# Mutating a minibinder against Arabidopsis DABB1

The binder covers a stretch of β-sheet and an adjoining loop on the stress-response A/B barrel domain of DABB1, from Arabidopsis thaliana. This surface offers hydrophobic side chains to pack against and a strand backbone to pair with.

Target sequence: IGKITLLKLKENVMEEAKLEIMEVMKEKFEGIDQITVGENFSPGRSKDFSIGSISYFRDLGEIEAVDDQMKLQNDKIRDYVDDTIVVEF

Starting binder, 89 residues: SRRRRALRRARELLREIERDAERFAGSLPPEQLEEMLELRDLARSIVESASEENAEITLEFLRAIRHRFLAVLRGGGAPPSGRIERFNQ

Co-folded model of the target and the binder:
Amino acid sequence: IGKITLLKLKENVMEEAKLEIMEVMKEKFEGIDQITVGENFSPGRSKDFSIGSISYFRDLGEIEAVDDQMKLQNDKIRDYVDDTIVVEF
Amino acid sequence: SRRRRALRRARELLREIERDAERFAGSLPPEQLEEMLELRDLARSIVESASEENAEITLEFLRAIRHRFLAVLRGGGAPPSGRIERFNQ
């Protein structure tokens, strides 16, 4: 199972903060096999969707074990984010 | 180059998604039709913002979106619980 996440950052987010957010998103947790993080995505007509990631999970049972760690990650970045798009596949 | 090949492949996947959406739109129940079209629109937006800088992750996104797209066309079988979700803060 995999997960795409796209983030729209607030207008006042500086490049340094954007880079820090990307480093937070690159953090691997147990149960995640692969993470790729990139920038410059616009999944609508907005130019402000700046960060995207794709994560692959070892199996479905480990997704629940990862949920608490993902909540902590989200807490670290949520003050910088206006919108999130998630696609599970 | 590898980046240019990734962009070409991503564009090919988008064309396949658009063709299949056009072909099968009339045969889907309303909820599946809505998800199929949202996935198509998402894929289109990602390709429209693609560049050599993000080419390889763009291709990964298109592969993932197409995987979910095909599951939707097949009636949603027993795929991951994923769907497009938006989260605002």
């Amino acid at each position: 199972i995999g997960k795409i996440t796209l983030l729209k950052l607030k207008e006042n987010v500086m490049e340094e903060a954007k880079l820090e957010i990307m480093e937070v998103m690159k953090e691997k947790f147990e149960g995640i096999d692969q993470i790729t993080v990139g920038e410059n995505f616009s999944p609508g007509r907005s130019k402000d969707f700046s960060i995207g990631s794709i994560s692959y999970f070892r199996d479905l049972g480990e997704i629940e074990a990862v949920d608490d760690q993902m909540k902590l990650q989200n807490d670290k970045i949520r003050d910088y984010v206006d919108d999130t798009i998630v696609v599970e596949f | 180059s590898r980046r240019r090949r990734a962009l070409r492949r991503a564009r090919e996947l988008l064309r396949e998604i658009e063709r299949d959406a056009e072909r099968f739109a009339g045969s889907l129940p309303p909820e599946q039709l809505e998800e199929m079209l949202e996935l198509r629109d998402l894929a289109r937006s990602i390709v429209e913002s693609a560049s050599e800088e993000n080419a390889e992750i763009t291709l990964e996104f298109l592969r993932a979106i197409r995987h979910r797209f095909l599951a939707v066309l097949r009636g949603g079988g027993a795929p991951p619980s994923g769907r497009i979700e938006r989260f605002n803060q």

Binder helix 3 lays I57, F61 and A64 across a patch that includes target I4, L6, F41, I54 and F89. Helix 2 meets the target loop at S42 and P43, while a short binder strand pairs with target T84 and V86. All structures and binding outcomes here come from calculation, not experiment.

## Round 1: N54D + G82A

N54D + G82A is predicted to be neutral, so the starting design remains the running best. Binder position 54 loses its hydrogen bonds to the backbone of target E39 and N40, and position 82 loses its bond to target E88. New helix 2 packing on target N40 and F41 may compensate.

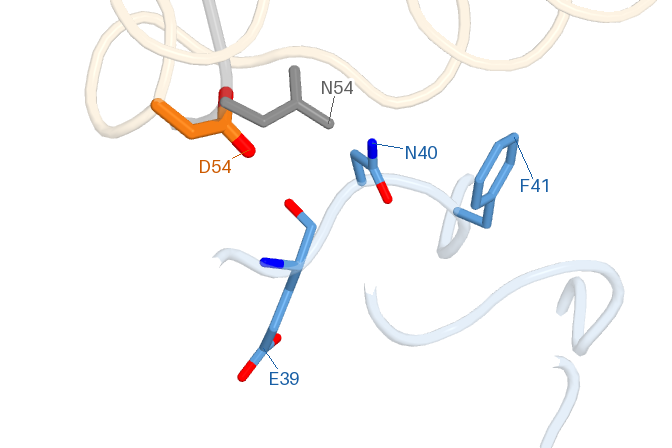
N54D beside target E39, N40 and F41, with the old side chain gray, the new one orange and target residues blue. Dashes in these pictures mark polar contacts in a single prediction; some don't hold up in repeat predictions, and the text doesn't count them.

## Round 2: N54E + F61I

N54E + F61I ranks about level with the running best and is dropped. The smaller isoleucine retains target I4 and F41 but no longer reaches L6 or G52 through I54, while binder E54 approaches the like charge of target E39. The strand pairing also loses hydrogen bonds. These contacts do not explain the unchanged ranking.

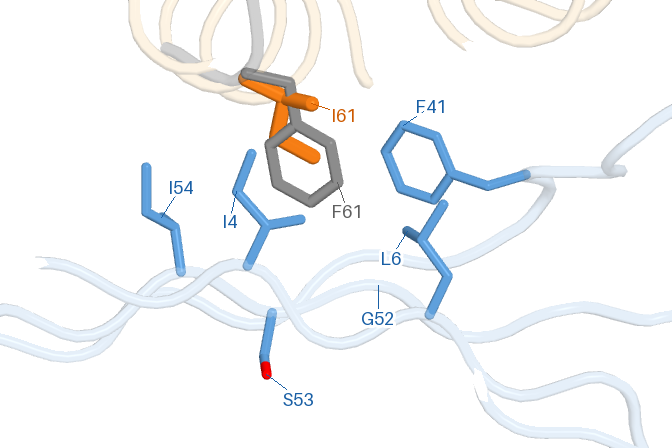
F61I among target I4, L6, F41 and I54.

## Round 3: S45N

S45N is predicted to be harmless, but brings no gain and is not kept. Like serine, asparagine at this helix 2 position rests against target P43. A backbone hydrogen bond to target G44 appears, while binder E60 loses target I54.

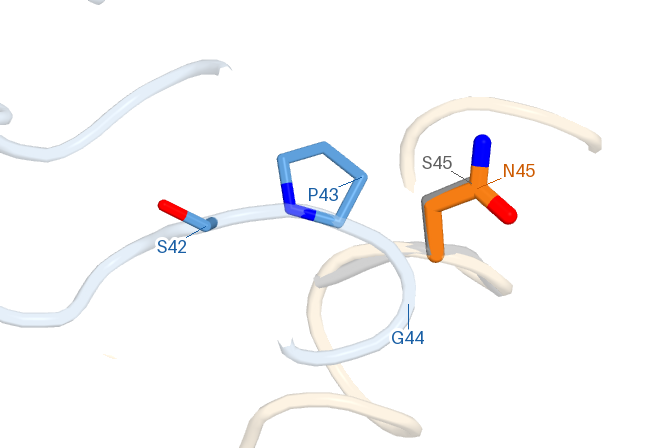
S45N beside target S42, P43 and G44.

## Round 4: H67Y

H67Y ranks slightly higher and becomes the running best. Histidine in helix 3 only grazes target F89, whereas tyrosine packs against it. The larger ring plausibly covers this hydrophobic side chain better.

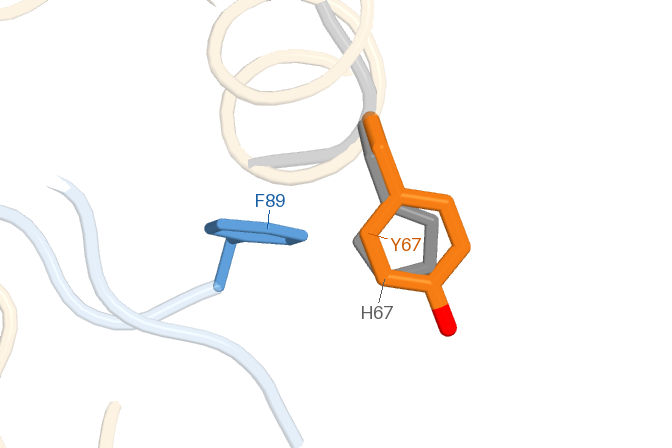
H67Y next to target F89.

## Round 5: E85I

The calculation disfavors E85I, and it is discarded. In the running best, this strand residue only brushes target T84 through V86. With isoleucine it makes a backbone hydrogen bond to V86, but helix 2 loses contacts with target I85 and F41. That rearrangement may outweigh the local gain.

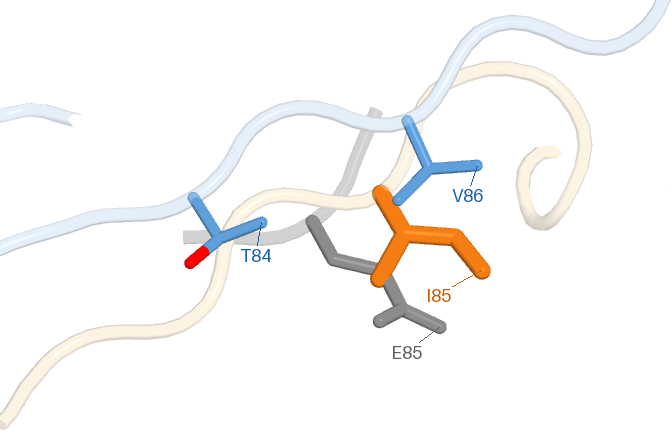
E85I beside target T84 and V86.

## Round 6: I84V

I84V leaves the ranking essentially unchanged and is not adopted. The binder shifts, and the light contacts of this loop residue move from target I85 and V86 to D83 and T84. Neither side chain packs closely here, which may explain why losing a carbon matters little.

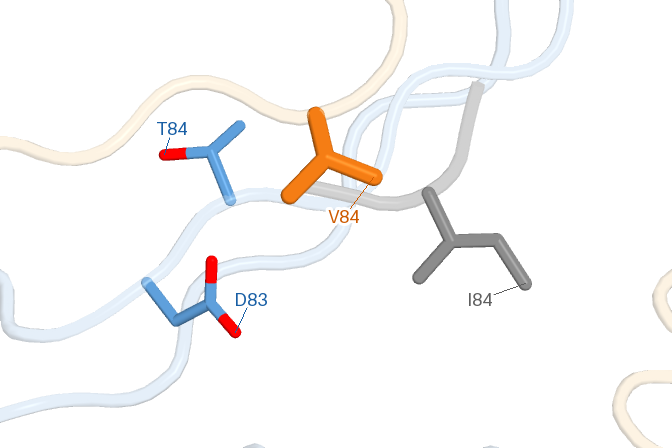
I84V near target D83 and T84, with the old binder superimposed on the new pose.

## Round 7: S45D + E60L

S45D + E60L is predicted to impair binding severely and is rejected. Beforehand, binder S45 has no consistent contact and E60 lies against target I54. Afterward, the binder cannot be placed reliably. A new charge near the target loop or lost polarity at position 60 could be responsible, but the pair does not separate them.

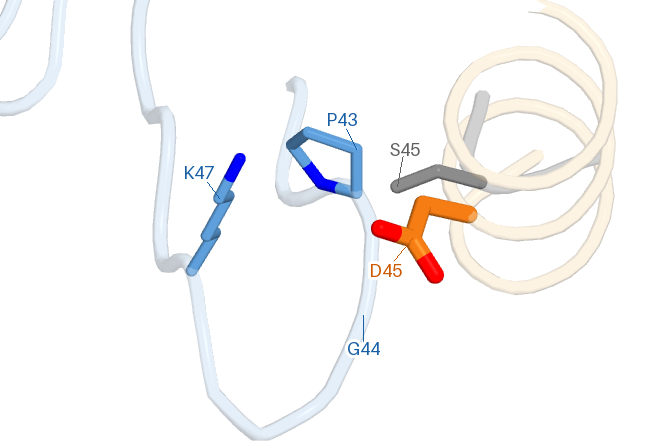
S45D with target P43, G44 and K47.

## Round 8: L42E + I57E

L42E + I57E ranks far lower and is discarded. Binder L42 had covered target I85, and I57 had covered target T36, V37 and F41. With two glutamates, no dependable bound arrangement emerges. Burying carboxylates against largely nonpolar groups is costly, a likely explanation that could apply to either mutation.

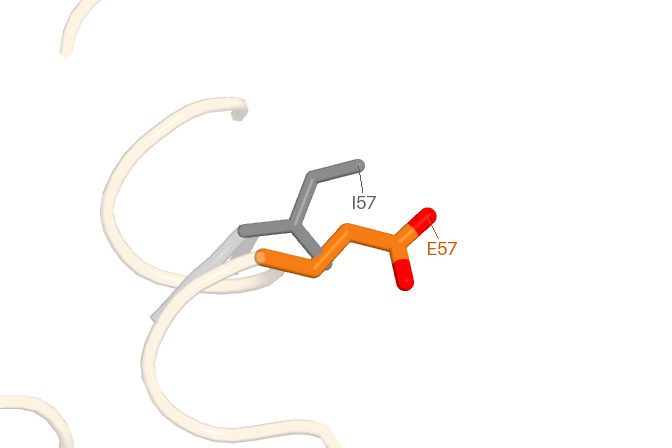
I57E with the old binder overlaid on the new pose and no target residue near enough to draw.

## Round 9: A64G

A64G is predicted to improve binding and joins H67Y in the running best. Alanine packs against target I4 and F89, which glycine hardly reaches. Nearby, however, binder I57 gains target I54, and binder E60 hydrogen-bonds to target Y56. Glycine usually destabilizes a helix, but removing the methyl group may let helix 3 settle better on the sheet.

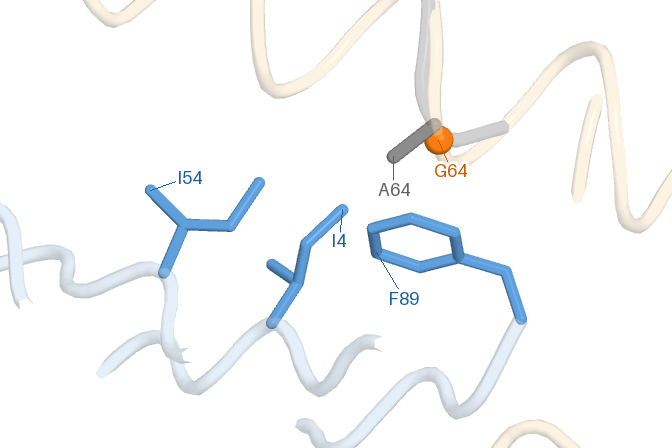
A64G facing target I4, I54 and F89.

## Round 10: I57Q

I57Q is predicted to be deleterious, so isoleucine stays. Its packing against target T36, V37, F41 and I54 dwindles to glancing contacts with T36 and F41. A polar amide appears poorly suited to this mostly hydrophobic site.

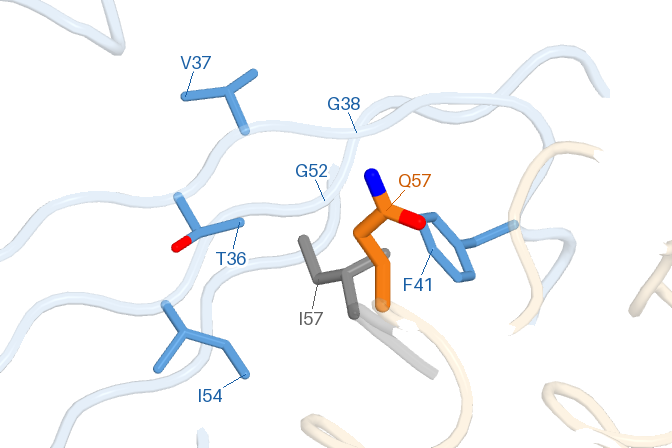
I57Q among target T36, V37, F41 and I54.

## Round 11: R86N

With R86N the ranking holds steady, and the running best stands. The binder strand gives up its salt bridge to target D83. Either that ion pair contributes little, or new contacts with target P43, G44 and E88 offset its loss.

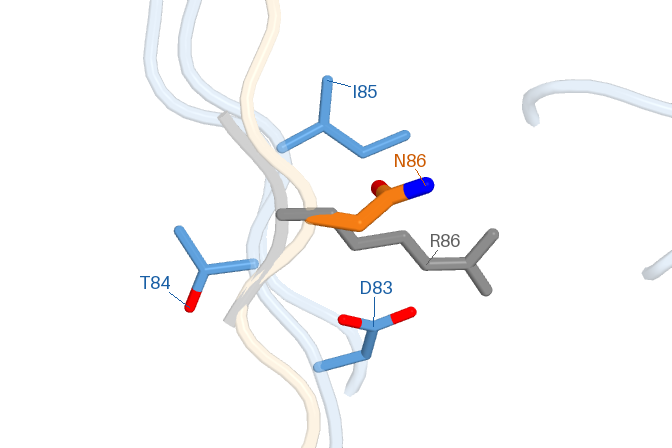
R86N beside target D83, T84 and I85.

## Round 12: E85R + F87L

E85R + F87L is predicted to be neutral and is set aside. Binder R85 forms salt bridges with target D67 and E88 but nears the positive K3, while position 87 moves from target T84 to V87. Both binder positions lose their backbone hydrogen bonds, so gains and losses may cancel.

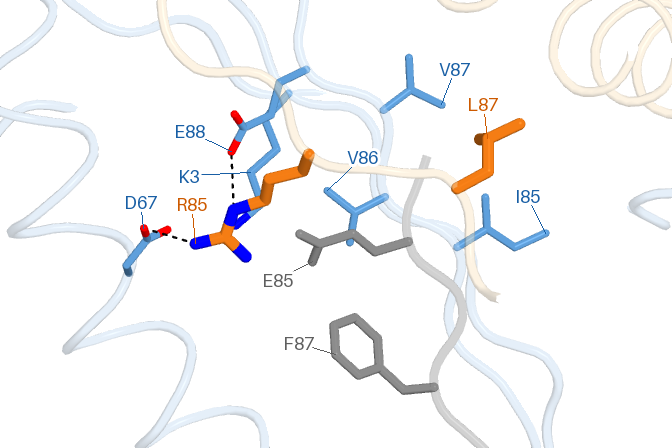
E85R + F87L near target K3, D67, V87 and E88, with the old binder overlaid on the new pose.

## Round 13: I57L + I84K

The calculation neither favors nor disfavors I57L + I84K, and the pair is not kept. Leucine still covers target T36, F41 and I54, trading V37 for G38, consistent with a preference for nonpolar bulk here. Binder K84 leaves target V87 for V86, making a backbone hydrogen bond.

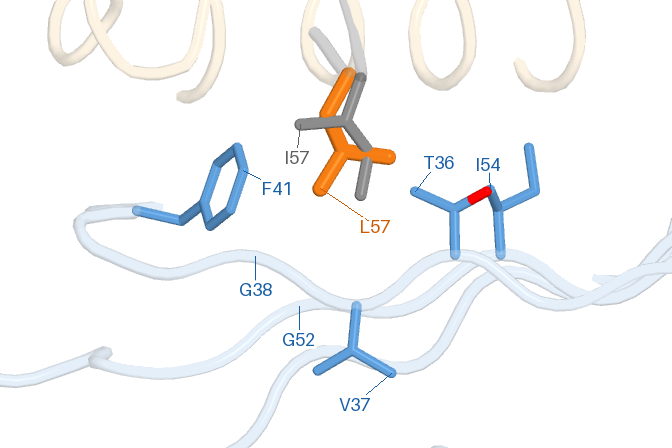
I57L among target T36, G38, F41 and I54.

## Round 14: F87L

F87L alone ranks about the same, leaving the running best in place. Leucine stays against target T84, although the backbone hydrogen bond disappears. An aromatic ring seems unnecessary at this strand position.

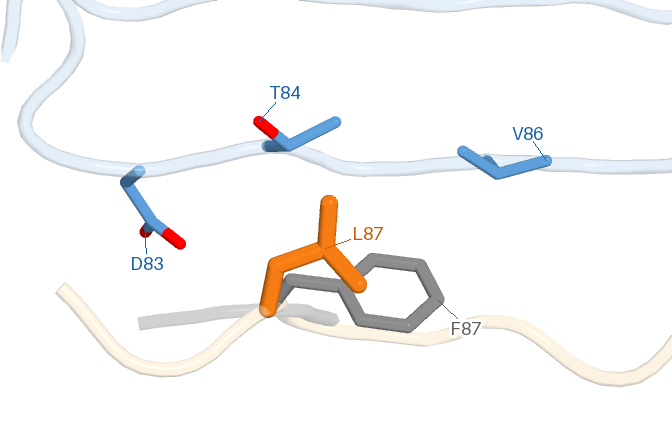
F87L beside target D83, T84 and V86.

## Round 15: S49W

S49W is predicted to be harmless but is not carried forward. Tryptophan in helix 2 preserves a hydrogen bond to the backbone of target S42 and spreads over P43, G44 and K47, leaving F41. Binder L42 loses target I85, so the added bulk may simply exchange contacts.

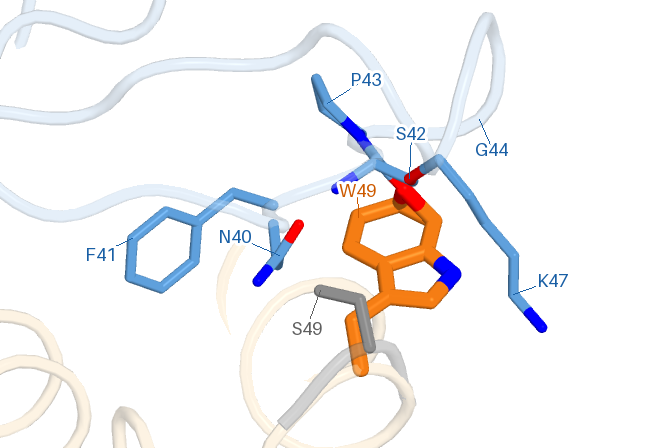
S49W along target F41, S42, P43, G44 and K47.

## Round 16: E60Q + Y67K

E60Q + Y67K is slightly favored by the calculation and becomes the running best. Glutamine remains against target I54 but loses the hydrogen bond to Y56. Lysine packs against target F89, presumably through its methylene groups, and binder R68 joins it there. The contacts do not reveal which mutation supplies the gain.

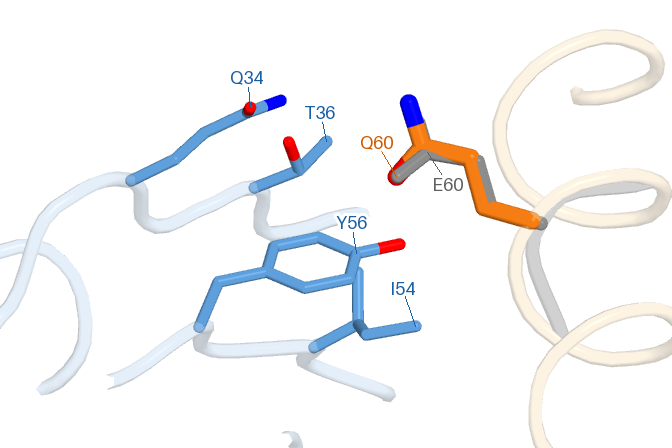
E60Q near target Q34, T36, I54 and Y56.

## Round 17: L42M + G64A

L42M + G64A is predicted to be very harmful and is rejected. Methionine contacts target L6 and V87 instead of I85, and alanine again meets target I4 and F89. Meanwhile, binder S49 and N54 lose contacts with the target loop. Undoing the favorable glycine probably contributes, but methionine's share is unknown.

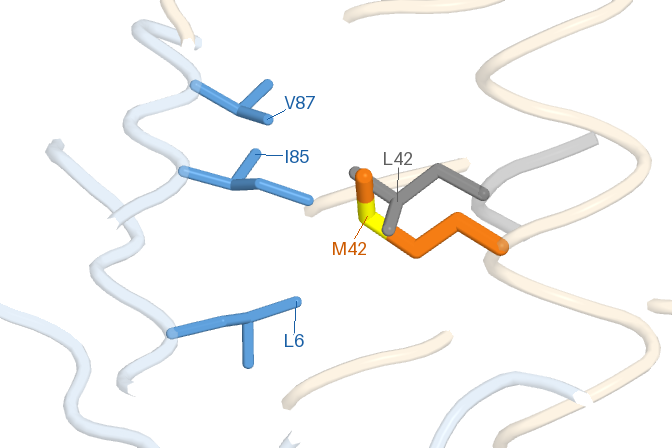
L42M beside target L6, I85 and V87.

## The final design

The overall best comes from round 16 and carries E60Q + A64G + H67K relative to the start. It ranks far higher than the starting design, and its predicted interface is moderately confident.

Final sequence: SRRRRALRRARELLREIERDAERFAGSLPPEQLEEMLELRDLARSIVESASEENAEITLQFLRGIRKRFLAVLRGGGAPPSGRIERFNQ

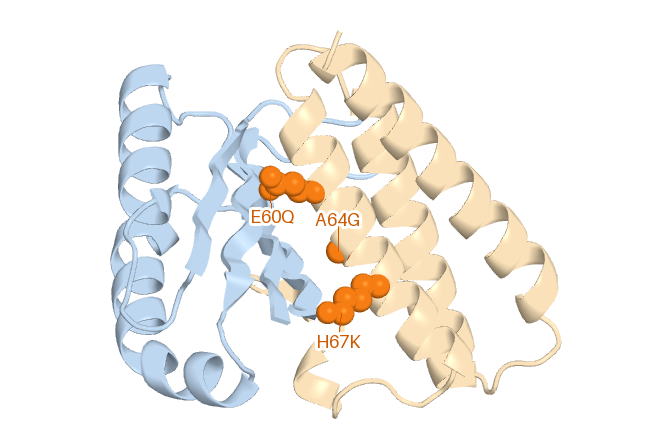
The final complex, with the target pale blue, the binder pale orange and side chains that differ from the start as orange spheres.

## What this target wants from a binder

The predictions favor a helix lying on the target's hydrophobic sheet. Binder position 57 prefers an aliphatic side chain against target T36 and F41, and position 64 does better with glycine than alanine. Binder F61 contacts the patch broadly, although isoleucine is tolerated in a paired mutation. Glutamine suits position 60, and long side chains at 67 and 68 cover target F89.

On the flanks, the best model holds binder L42 against target I85, binder S49 and N54 against the loop, and binder E85 and F87 paired with target V86 and T84. Binder positions 49, 84, 86 and 87 accept substitutions without predicted gain.

The calculations argue against glutamine at binder position 57 and isoleucine at 85. They also warn against L42E + I57E, S45D + E60L and L42M + G64A, whose large predicted penalties are known only as pairs.